# Designing a minibinder against a bacterial ACT domain

The target is an ACT domain-containing protein from an unclassified member of the Elusimicrobiota, and the sequence used may be just one domain of it.

Target sequence: MATQKKECYRTSIVFSLKDKVGALLSALKSFKKYRINLTRIVSRPDINKEWEYIFFIEIEGKKDSPNVKKALSELKSNTCSIYVLGTYPLKIV

The site spans a face of the target's β-sheet, an edge strand and neighboring loops. The binder, an 81-residue miniprotein, lays its first strand along that edge and a helix across the face.

Starting binder: GNKHEFEAEIEIKNGKIVKKSFKVEQEGGKMSKTEYDMIKEALERIYERIKRSNPDLSKKDLKELRKFLKKALKKIEKLMQ

All structures and binding effects here are computed, and none has been tested experimentally. Each variant is built on, and compared with, the best design so far, which I'll call the working design. Mutated residues are always the binder's.

## 1. Positions 33 and 41

The first variant puts serine in place of Lys33, whose backbone hydrogen-bonds to target Asn48, and aspartate in place of Glu41, which forms a salt bridge with target Arg44. The pair appears neutral for predicted binding and is not kept. Ser33 still bonds to Asn48 and the shorter acid still reaches Arg44, which probably explains the tie.

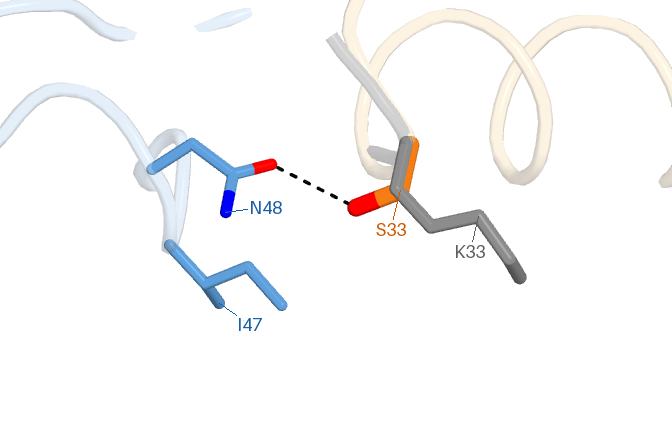
Serine in place of Lys33 near target Ile47 and Asn48, with the old side chain gray, the new one orange and target residues blue. The close-ups each come from a single predicted structure, whose polar contacts are dashed; some don't hold up in repeat predictions, and the text doesn't count them.

## 2. Positions 45 and 49

Leucine goes in place of Arg45 and glutamine in place of Arg49. Both arginines sit near the like charge of target Arg40, and Arg49 pairs with target Glu58. Predicted binding is equivalent, so the working design stays. Leu45 rests against the target's Arg40 and Phe56, while Gln49 hydrogen-bonds to its Glu58 and Tyr88. Relief from repulsion may offset the lost salt bridge.

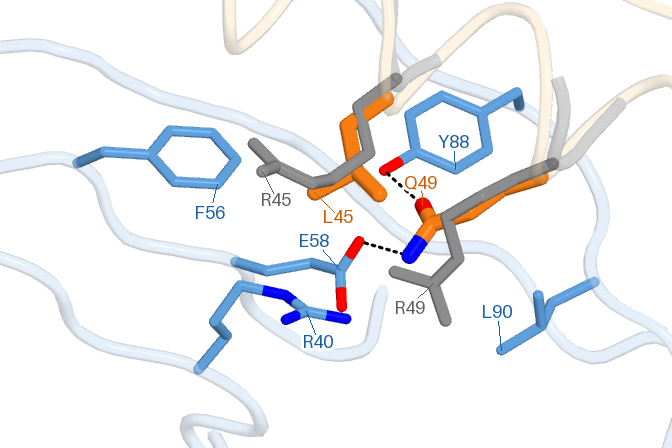
Leucine in place of Arg45 and glutamine in place of Arg49, with target Arg40, Phe56, Glu58 and Tyr88.

## 3. Positions 31 and 50

Here we have phenylalanine in place of Met31, a loop residue touching target Tyr83, and valine in place of Ile50, a helix residue touching target Tyr88. Predicted affinity declines, and both are dropped. Each new side chain keeps its partner. Binder Glu7 loses a salt bridge to target Lys76, but that also happens harmlessly in variant 1, so the contacts leave this unexplained.

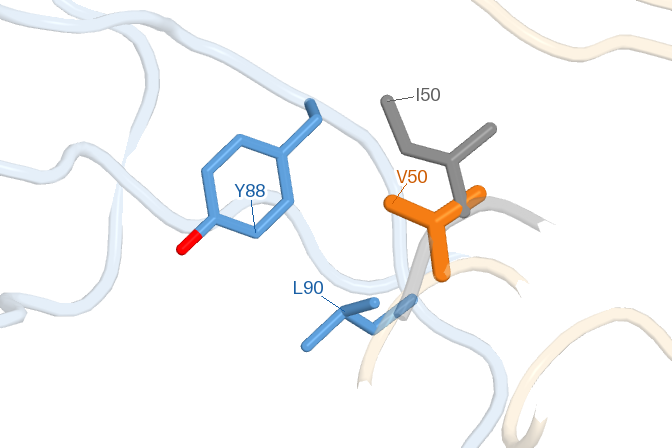
Valine in place of Ile50, beside target Tyr88 and Leu90.

## 4. Positions 6 and 46

Alanine goes in place of Phe6, which lies against the target's Tyr83 and Leu85 and pairs backbones with its Val84. Tyrosine goes in place of Ile46, which contacts target Ser12, Leu85 and Tyr88. The takeaway is that modeled binding holds steady, and neither is kept. Ala6 preserves the backbone pairing and extends it to target Ile82, while Tyr46 hydrogen-bonds to the backbone of target Thr87. These gains may compensate for the missing phenyl ring.

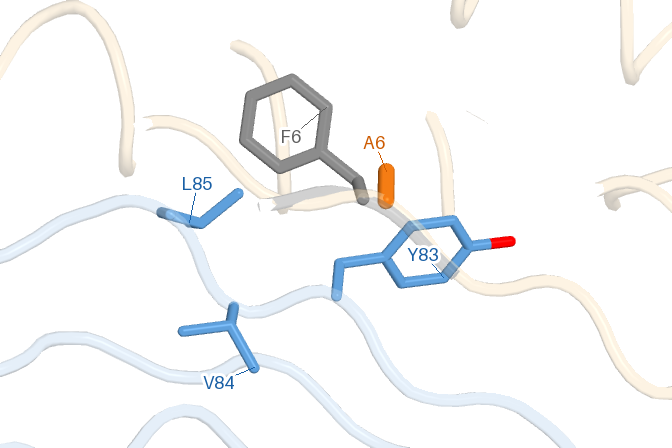
Alanine in place of Phe6, alongside target Tyr83, Val84 and Leu85.

## 5. Positions 34 and 45

This variant has serine in place of Thr34, which hydrogen-bonds to the target's Asp46–Asn48 loop and touches its Ile54, and tyrosine in place of Arg45, the neighbor of target Arg40. I'd call it a winner for predicted binding, and it becomes the working design.

Ser34 keeps a subset of the loop contacts. Tyr45 lies against target Arg40, Phe56 and Glu58 and hydrogen-bonds to the glutamate. A neutral ring with a polar tip plausibly suits this mixed patch better than another positive charge, though the two mutations share the credit.

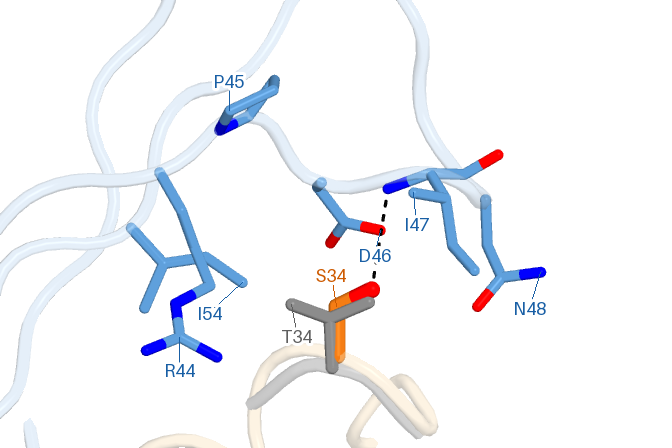
Serine in place of Thr34, near target Asp46, Ile47, Asn48 and Ile54.

## 6. Positions 7 and 49

Glutamine goes in place of Glu7, which forms a salt bridge with target Lys63. Tyrosine goes in place of Arg49, which now pairs with target Glu58, touches Leu90 and sits near Arg10. Together they lower predicted affinity and are set aside. Gln7 makes a backbone bond to target Val84, and Tyr49 lies against target Arg10, Tyr88 and Leu90. Both salt bridges are gone, which may outweigh the added packing.

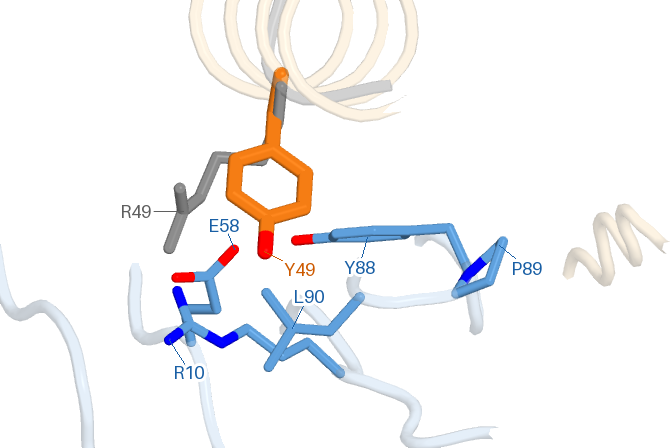
Tyrosine in place of Arg49, among target Arg10, Glu58, Tyr88 and Leu90.

## 7. Positions 42 and 49

Next comes glycine in place of Ala42, which touches target Phe56, with glutamate in place of Arg49, the partner of target Glu58. The computed effect appears neutral, and the working design stands. Gly42 only grazes the sheet, and Glu49 sits near the like charge of Glu58. The contacts don't explain this tolerance, but it suggests the Arg49 salt bridge is dispensable.

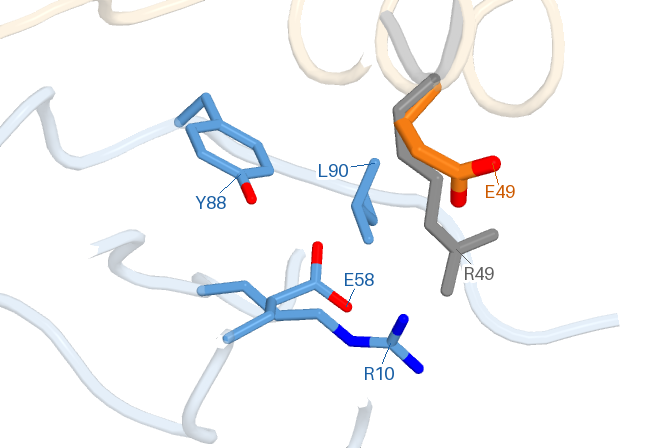
Glutamate in place of Arg49, near target Arg10, Glu58 and Leu90.

## 8. Position 8

The only mutation is methionine in place of Ala8, a strand residue whose backbone pairs with target Val84. Compared with the working design, it gives tighter predicted binding and is carried forward.

Met8 lies against target Gly86, and its backbone now pairs with Thr87. Binder His4 gains backbone bonds to target Ile82 and Val84, and binder Ile10 reaches target Tyr88. Glycine leaves room for a neighbor's side chain, so I suspect the long, flexible methionine uses that space and reseats the strand along the target's edge.

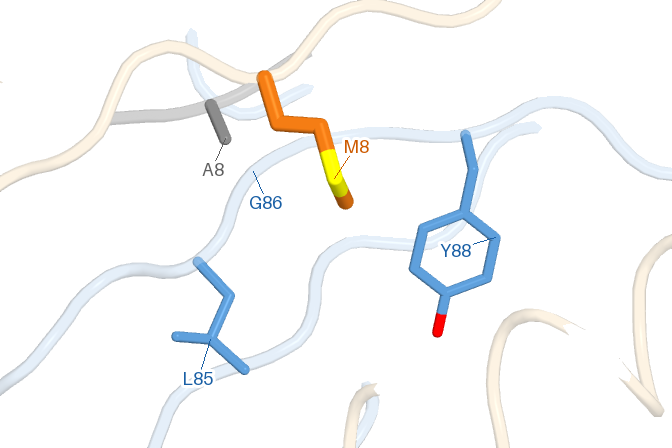
Methionine in place of Ala8 near target Leu85, Gly86 and Tyr88, with the old binder laid onto the new pose.

## 9. Positions 6 and 45

Glutamate goes in place of Phe6, which contacts the target's Tyr83–Leu85 stretch, and histidine in place of Tyr45, on the target's Arg40, Phe56 and Glu58 patch. Predicted affinity falls, and neither is retained. His45 keeps most of tyrosine's contacts, but Glu6 hardly engages the target, and both it and binder His4 lose their backbone pairing. A loosened strand is a plausible cause, though histidine may contribute.

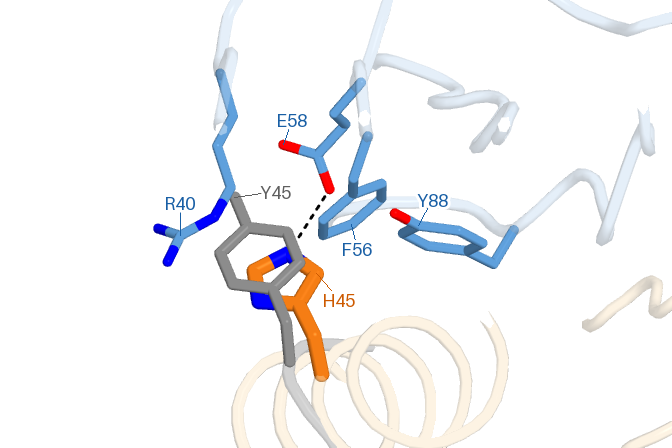
Histidine in place of Tyr45, with target Arg40, Phe56 and Glu58.

## 10. Positions 5 and 35

Isoleucine goes in place of Glu5, which forms salt bridges with target Lys63 and Lys76. Tryptophan goes in place of Glu35, which hydrogen-bonds to target Ser81 and Tyr83. Modeled binding deteriorates sharply, and the variant is discarded. Ile5 makes almost no contact. Trp35 spreads over target Val14, Phe15 and Ser16 but loses the hydrogen bonds, and binder His4 comes unpaired. Extra hydrophobic surface seems a poor exchange for these polar anchors.

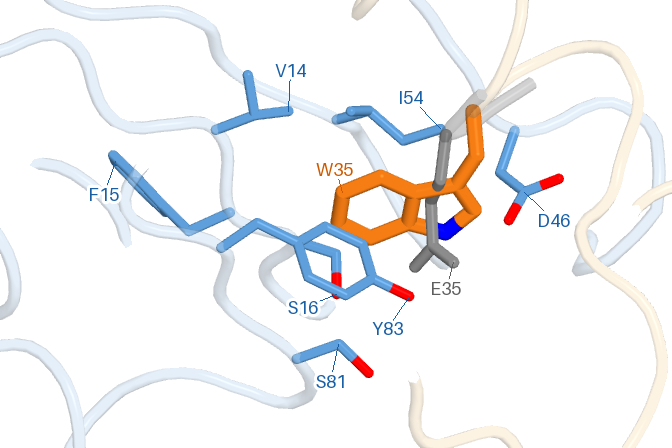
Tryptophan in place of Glu35, among target Val14, Ser16, Ile54, Ser81 and Tyr83.

## 11. Positions 34 and 53

We now have arginine in place of Ser34, which hydrogen-bonds to target Asp46 and the Ile47 backbone, and valine in place of Ser53, which touches target Leu90. I'd call this a heavy loss for predicted binding, so it goes no further. Val53 keeps its contact. Arg34 leans on target Asp46 and Ile54 with neither a salt bridge nor serine's hydrogen bonds. That loop probably prefers a small hydroxyl to a long cation.

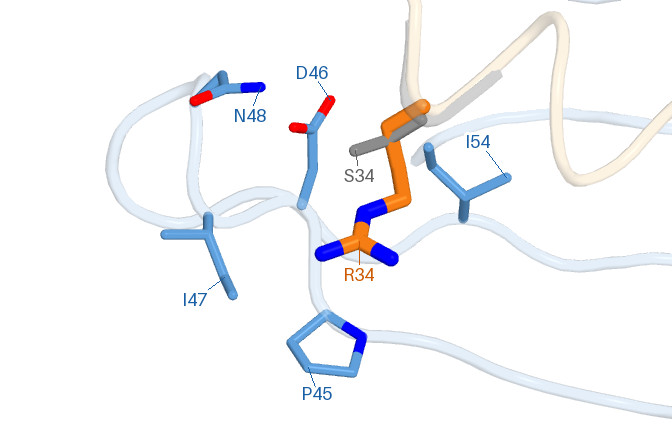
Arginine in place of Ser34, beside target Asp46, Ile47 and Ile54.

## 12. Positions 7 and 17

Aspartate goes in place of Glu7, which pairs with target Lys63 but lies near target Asp64, and leucine in place of Ile17, which has no steady target contact. They leave predicted affinity unchanged and are not adopted. Asp7 only brushes Lys63 but avoids Asp64, perhaps an even trade, and Leu17 stays out of the interface.

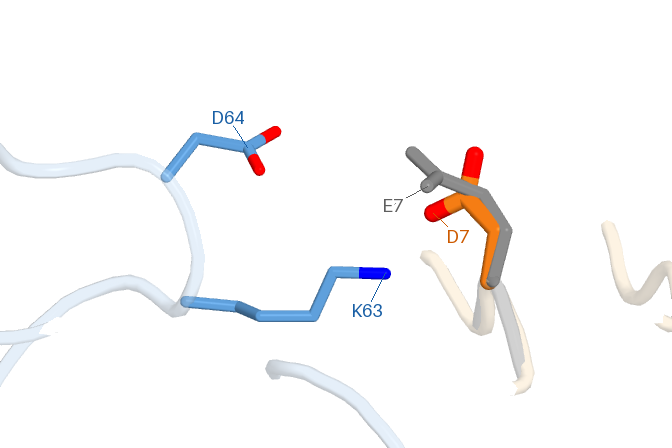
Aspartate in place of Glu7, near target Lys63 and Asp64.

## 13. Positions 35 and 45

This variant puts aspartate in place of Glu35, the partner of target Ser81 and Tyr83, and arginine in place of Tyr45, which bonds to target Glu58. It appears to compromise predicted binding severely and is rejected. Asp35 gains a salt bridge to target Lys49 but loses Ser81 and Ile54, and Arg45 retains only target Phe56. Binder His4 again comes unpaired. Weakening two helix anchors at once may explain the size of the drop.

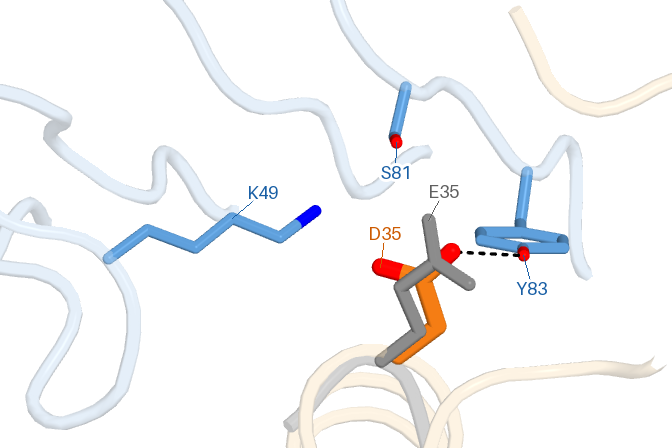
Aspartate in place of Glu35 near target Lys49, Ser81 and Tyr83, with the old binder laid onto the new pose.

## 14. Positions 4 and 7

Asparagine goes in place of His4, which touches target Tyr83 and pairs backbones with Ile82 and Val84. With it comes aspartate in place of Glu7, near target Lys63 and Asp64. Predicted binding is tighter, and this becomes the working design.

Asp7 holds the Lys63 salt bridge without approaching Asp64, and binder Lys3 gains a hydrogen bond to target Thr79. Asn4 keeps only the Tyr83 contact, so the backbone bonds of His4 seem inessential. Since Asp7 belonged to a neutral pair in variant 12, asparagine or the combination may matter, but the contacts don't settle it.

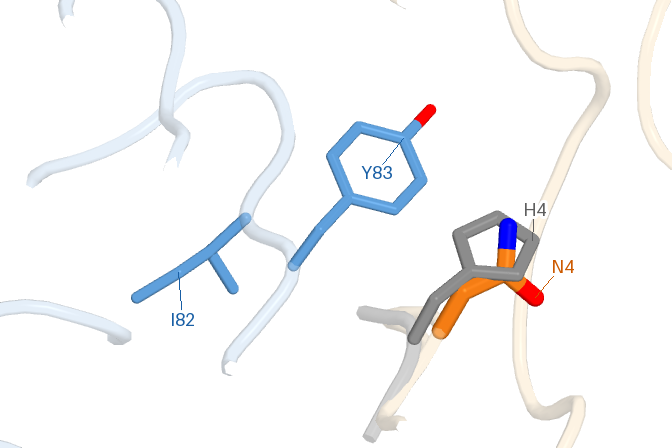
Asparagine in place of His4, beside target Ile82 and Tyr83.

## 15. Positions 3 and 6

Glutamate goes in place of Lys3, which hydrogen-bonds to the backbone of target Lys76 and Thr79, and isoleucine in place of Phe6, on the target's Tyr83–Leu85 stretch. Predicted affinity declines, and both are dropped. Glu3 cannot donate lysine's hydrogen bonds to backbone carbonyls. Ile6 still touches Tyr83 and Leu85 but no longer pairs with Val84. Either loss could be responsible.

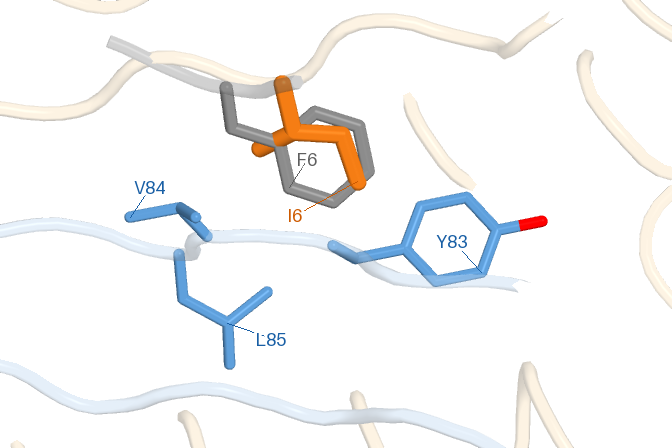
Isoleucine in place of Phe6, with target Tyr83, Val84 and Leu85.

## 16. Position 6

Now isoleucine goes in place of Phe6 alone, against the same target stretch. Modeled binding deteriorates, so phenylalanine stays. The Val84 pairing disappears again, and binder Lys3 loses its hydrogen bonds even though it is unchanged. Alanine kept that pairing in a neutral variant, whereas glutamate and isoleucine lose it, so strand alignment may matter more here than hydrophobicity.

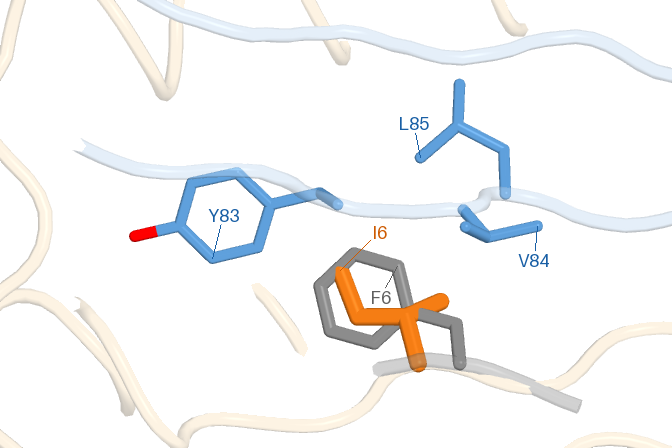
Isoleucine in place of Phe6 as a single mutation, next to target Tyr83, Val84 and Leu85.

## 17. Positions 22 and 24

Arginine goes in place of Phe22 and isoleucine in place of Val24, both on the binder's second strand and without steady target contacts. I'd call the pair a loser for predicted binding, and it is not kept. Neither new residue reaches the target, yet binder Ile10 loses target Tyr88. Trading an aromatic ring for a charge may disturb the binder's own packing.

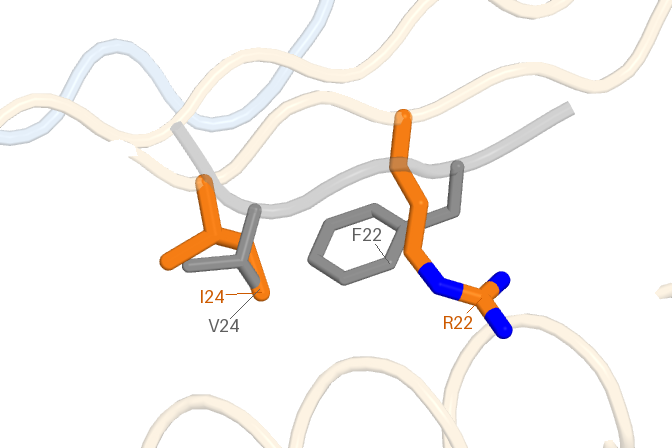
Arginine in place of Phe22 and isoleucine in place of Val24, with no target residue close enough to draw.

## 18. Positions 39 and 45

Phenylalanine goes in place of Ile39, which sits against target Val14, Tyr83 and Leu85, and asparagine in place of Tyr45, on the target's Arg40, Phe56 and Glu58 patch. Predicted affinity drops steeply, and the working design stands. Phe39 keeps the same partners, but Asn45 only skims Arg40, and binder Met38 loses target Val42 and Ser43. Asparagine is probably too short to cover the patch, and the bulkier Phe39 may also displace the helix.

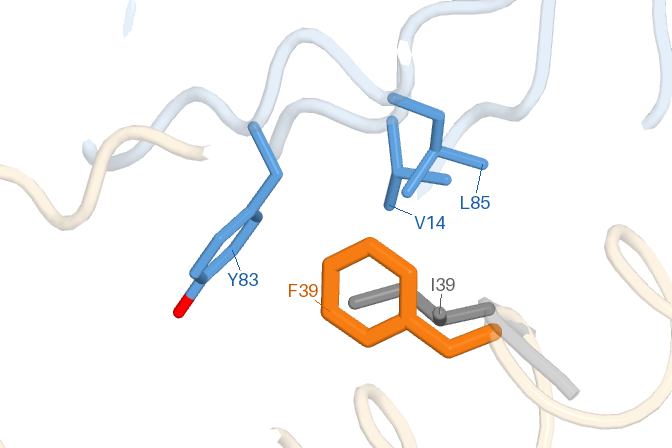
Phenylalanine in place of Ile39, against target Val14, Tyr83 and Leu85.

## 19. Positions 34 and 49

Lysine goes in place of Ser34, hydrogen-bonded to target Asp46 and Ile47, and methionine in place of Arg49, which touches target Leu90 near Arg10. The pair appears to weaken predicted binding and is left behind. Met49 keeps Leu90 and sheds a like-charge contact. Lys34, like arginine before it, rests against the loop without hydrogen bonds, making it the likelier cause.

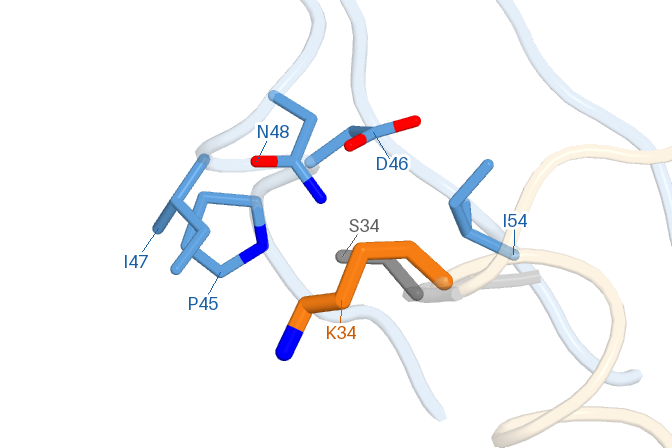
Lysine in place of Ser34, near target Asp46, Ile47 and Asn48.

## What this target wants

The best design is variant 14, which carries Asn4, Asp7, Met8, Ser34 and Tyr45. Its modeled interface is confident, and it is predicted to bind far better than the starting design.

Final binder: GNKNEFDMEIEIKNGKIVKKSFKVEQEGGKMSKSEYDMIKEALEYIYERIKRSNPDLSKKDLKELRKFLKKALKKIEKLMQ

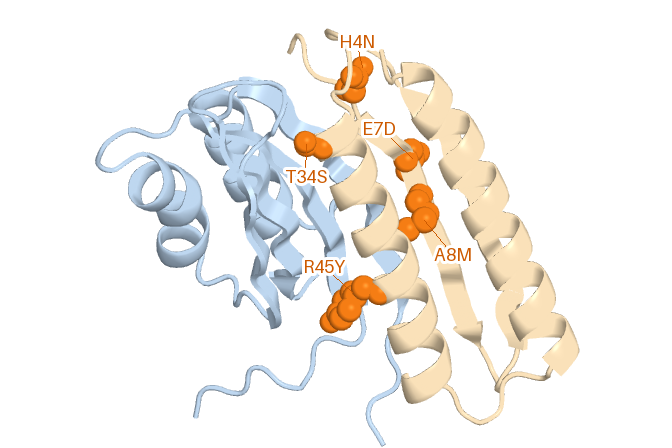
The final complex, with the target pale blue, the binder pale orange and side chains that differ from the start as orange spheres.

Along the edge, the predictions favor a binder strand paired with target Val84 and Thr87, with phenylalanine at position 6 and methionine at 8, the one gain traced to a single mutation. Around these they favor Lys3 as a hydrogen-bond donor, asparagine at 4, and acids at 5 and 7 facing target Lys76 and Lys63.

On the helix, they favor a small hydroxyl at 34 for the target's Asp46 loop, glutamate at 35 for its Ser81 and Tyr83, and tyrosine at 45 for its Arg40, Phe56 and Glu58. Binder Met38 and Ile39 supply hydrophobic packing on the sheet, while positions 33, 41, 42 and 49 tolerate some change.

The predictions disfavor isoleucine at 6. With less certainty, since these mutations came in pairs, they also disfavor long cations at 34, a shorter or bulkier residue at 35, giving up Tyr45, and altering the second strand at 22 and 24.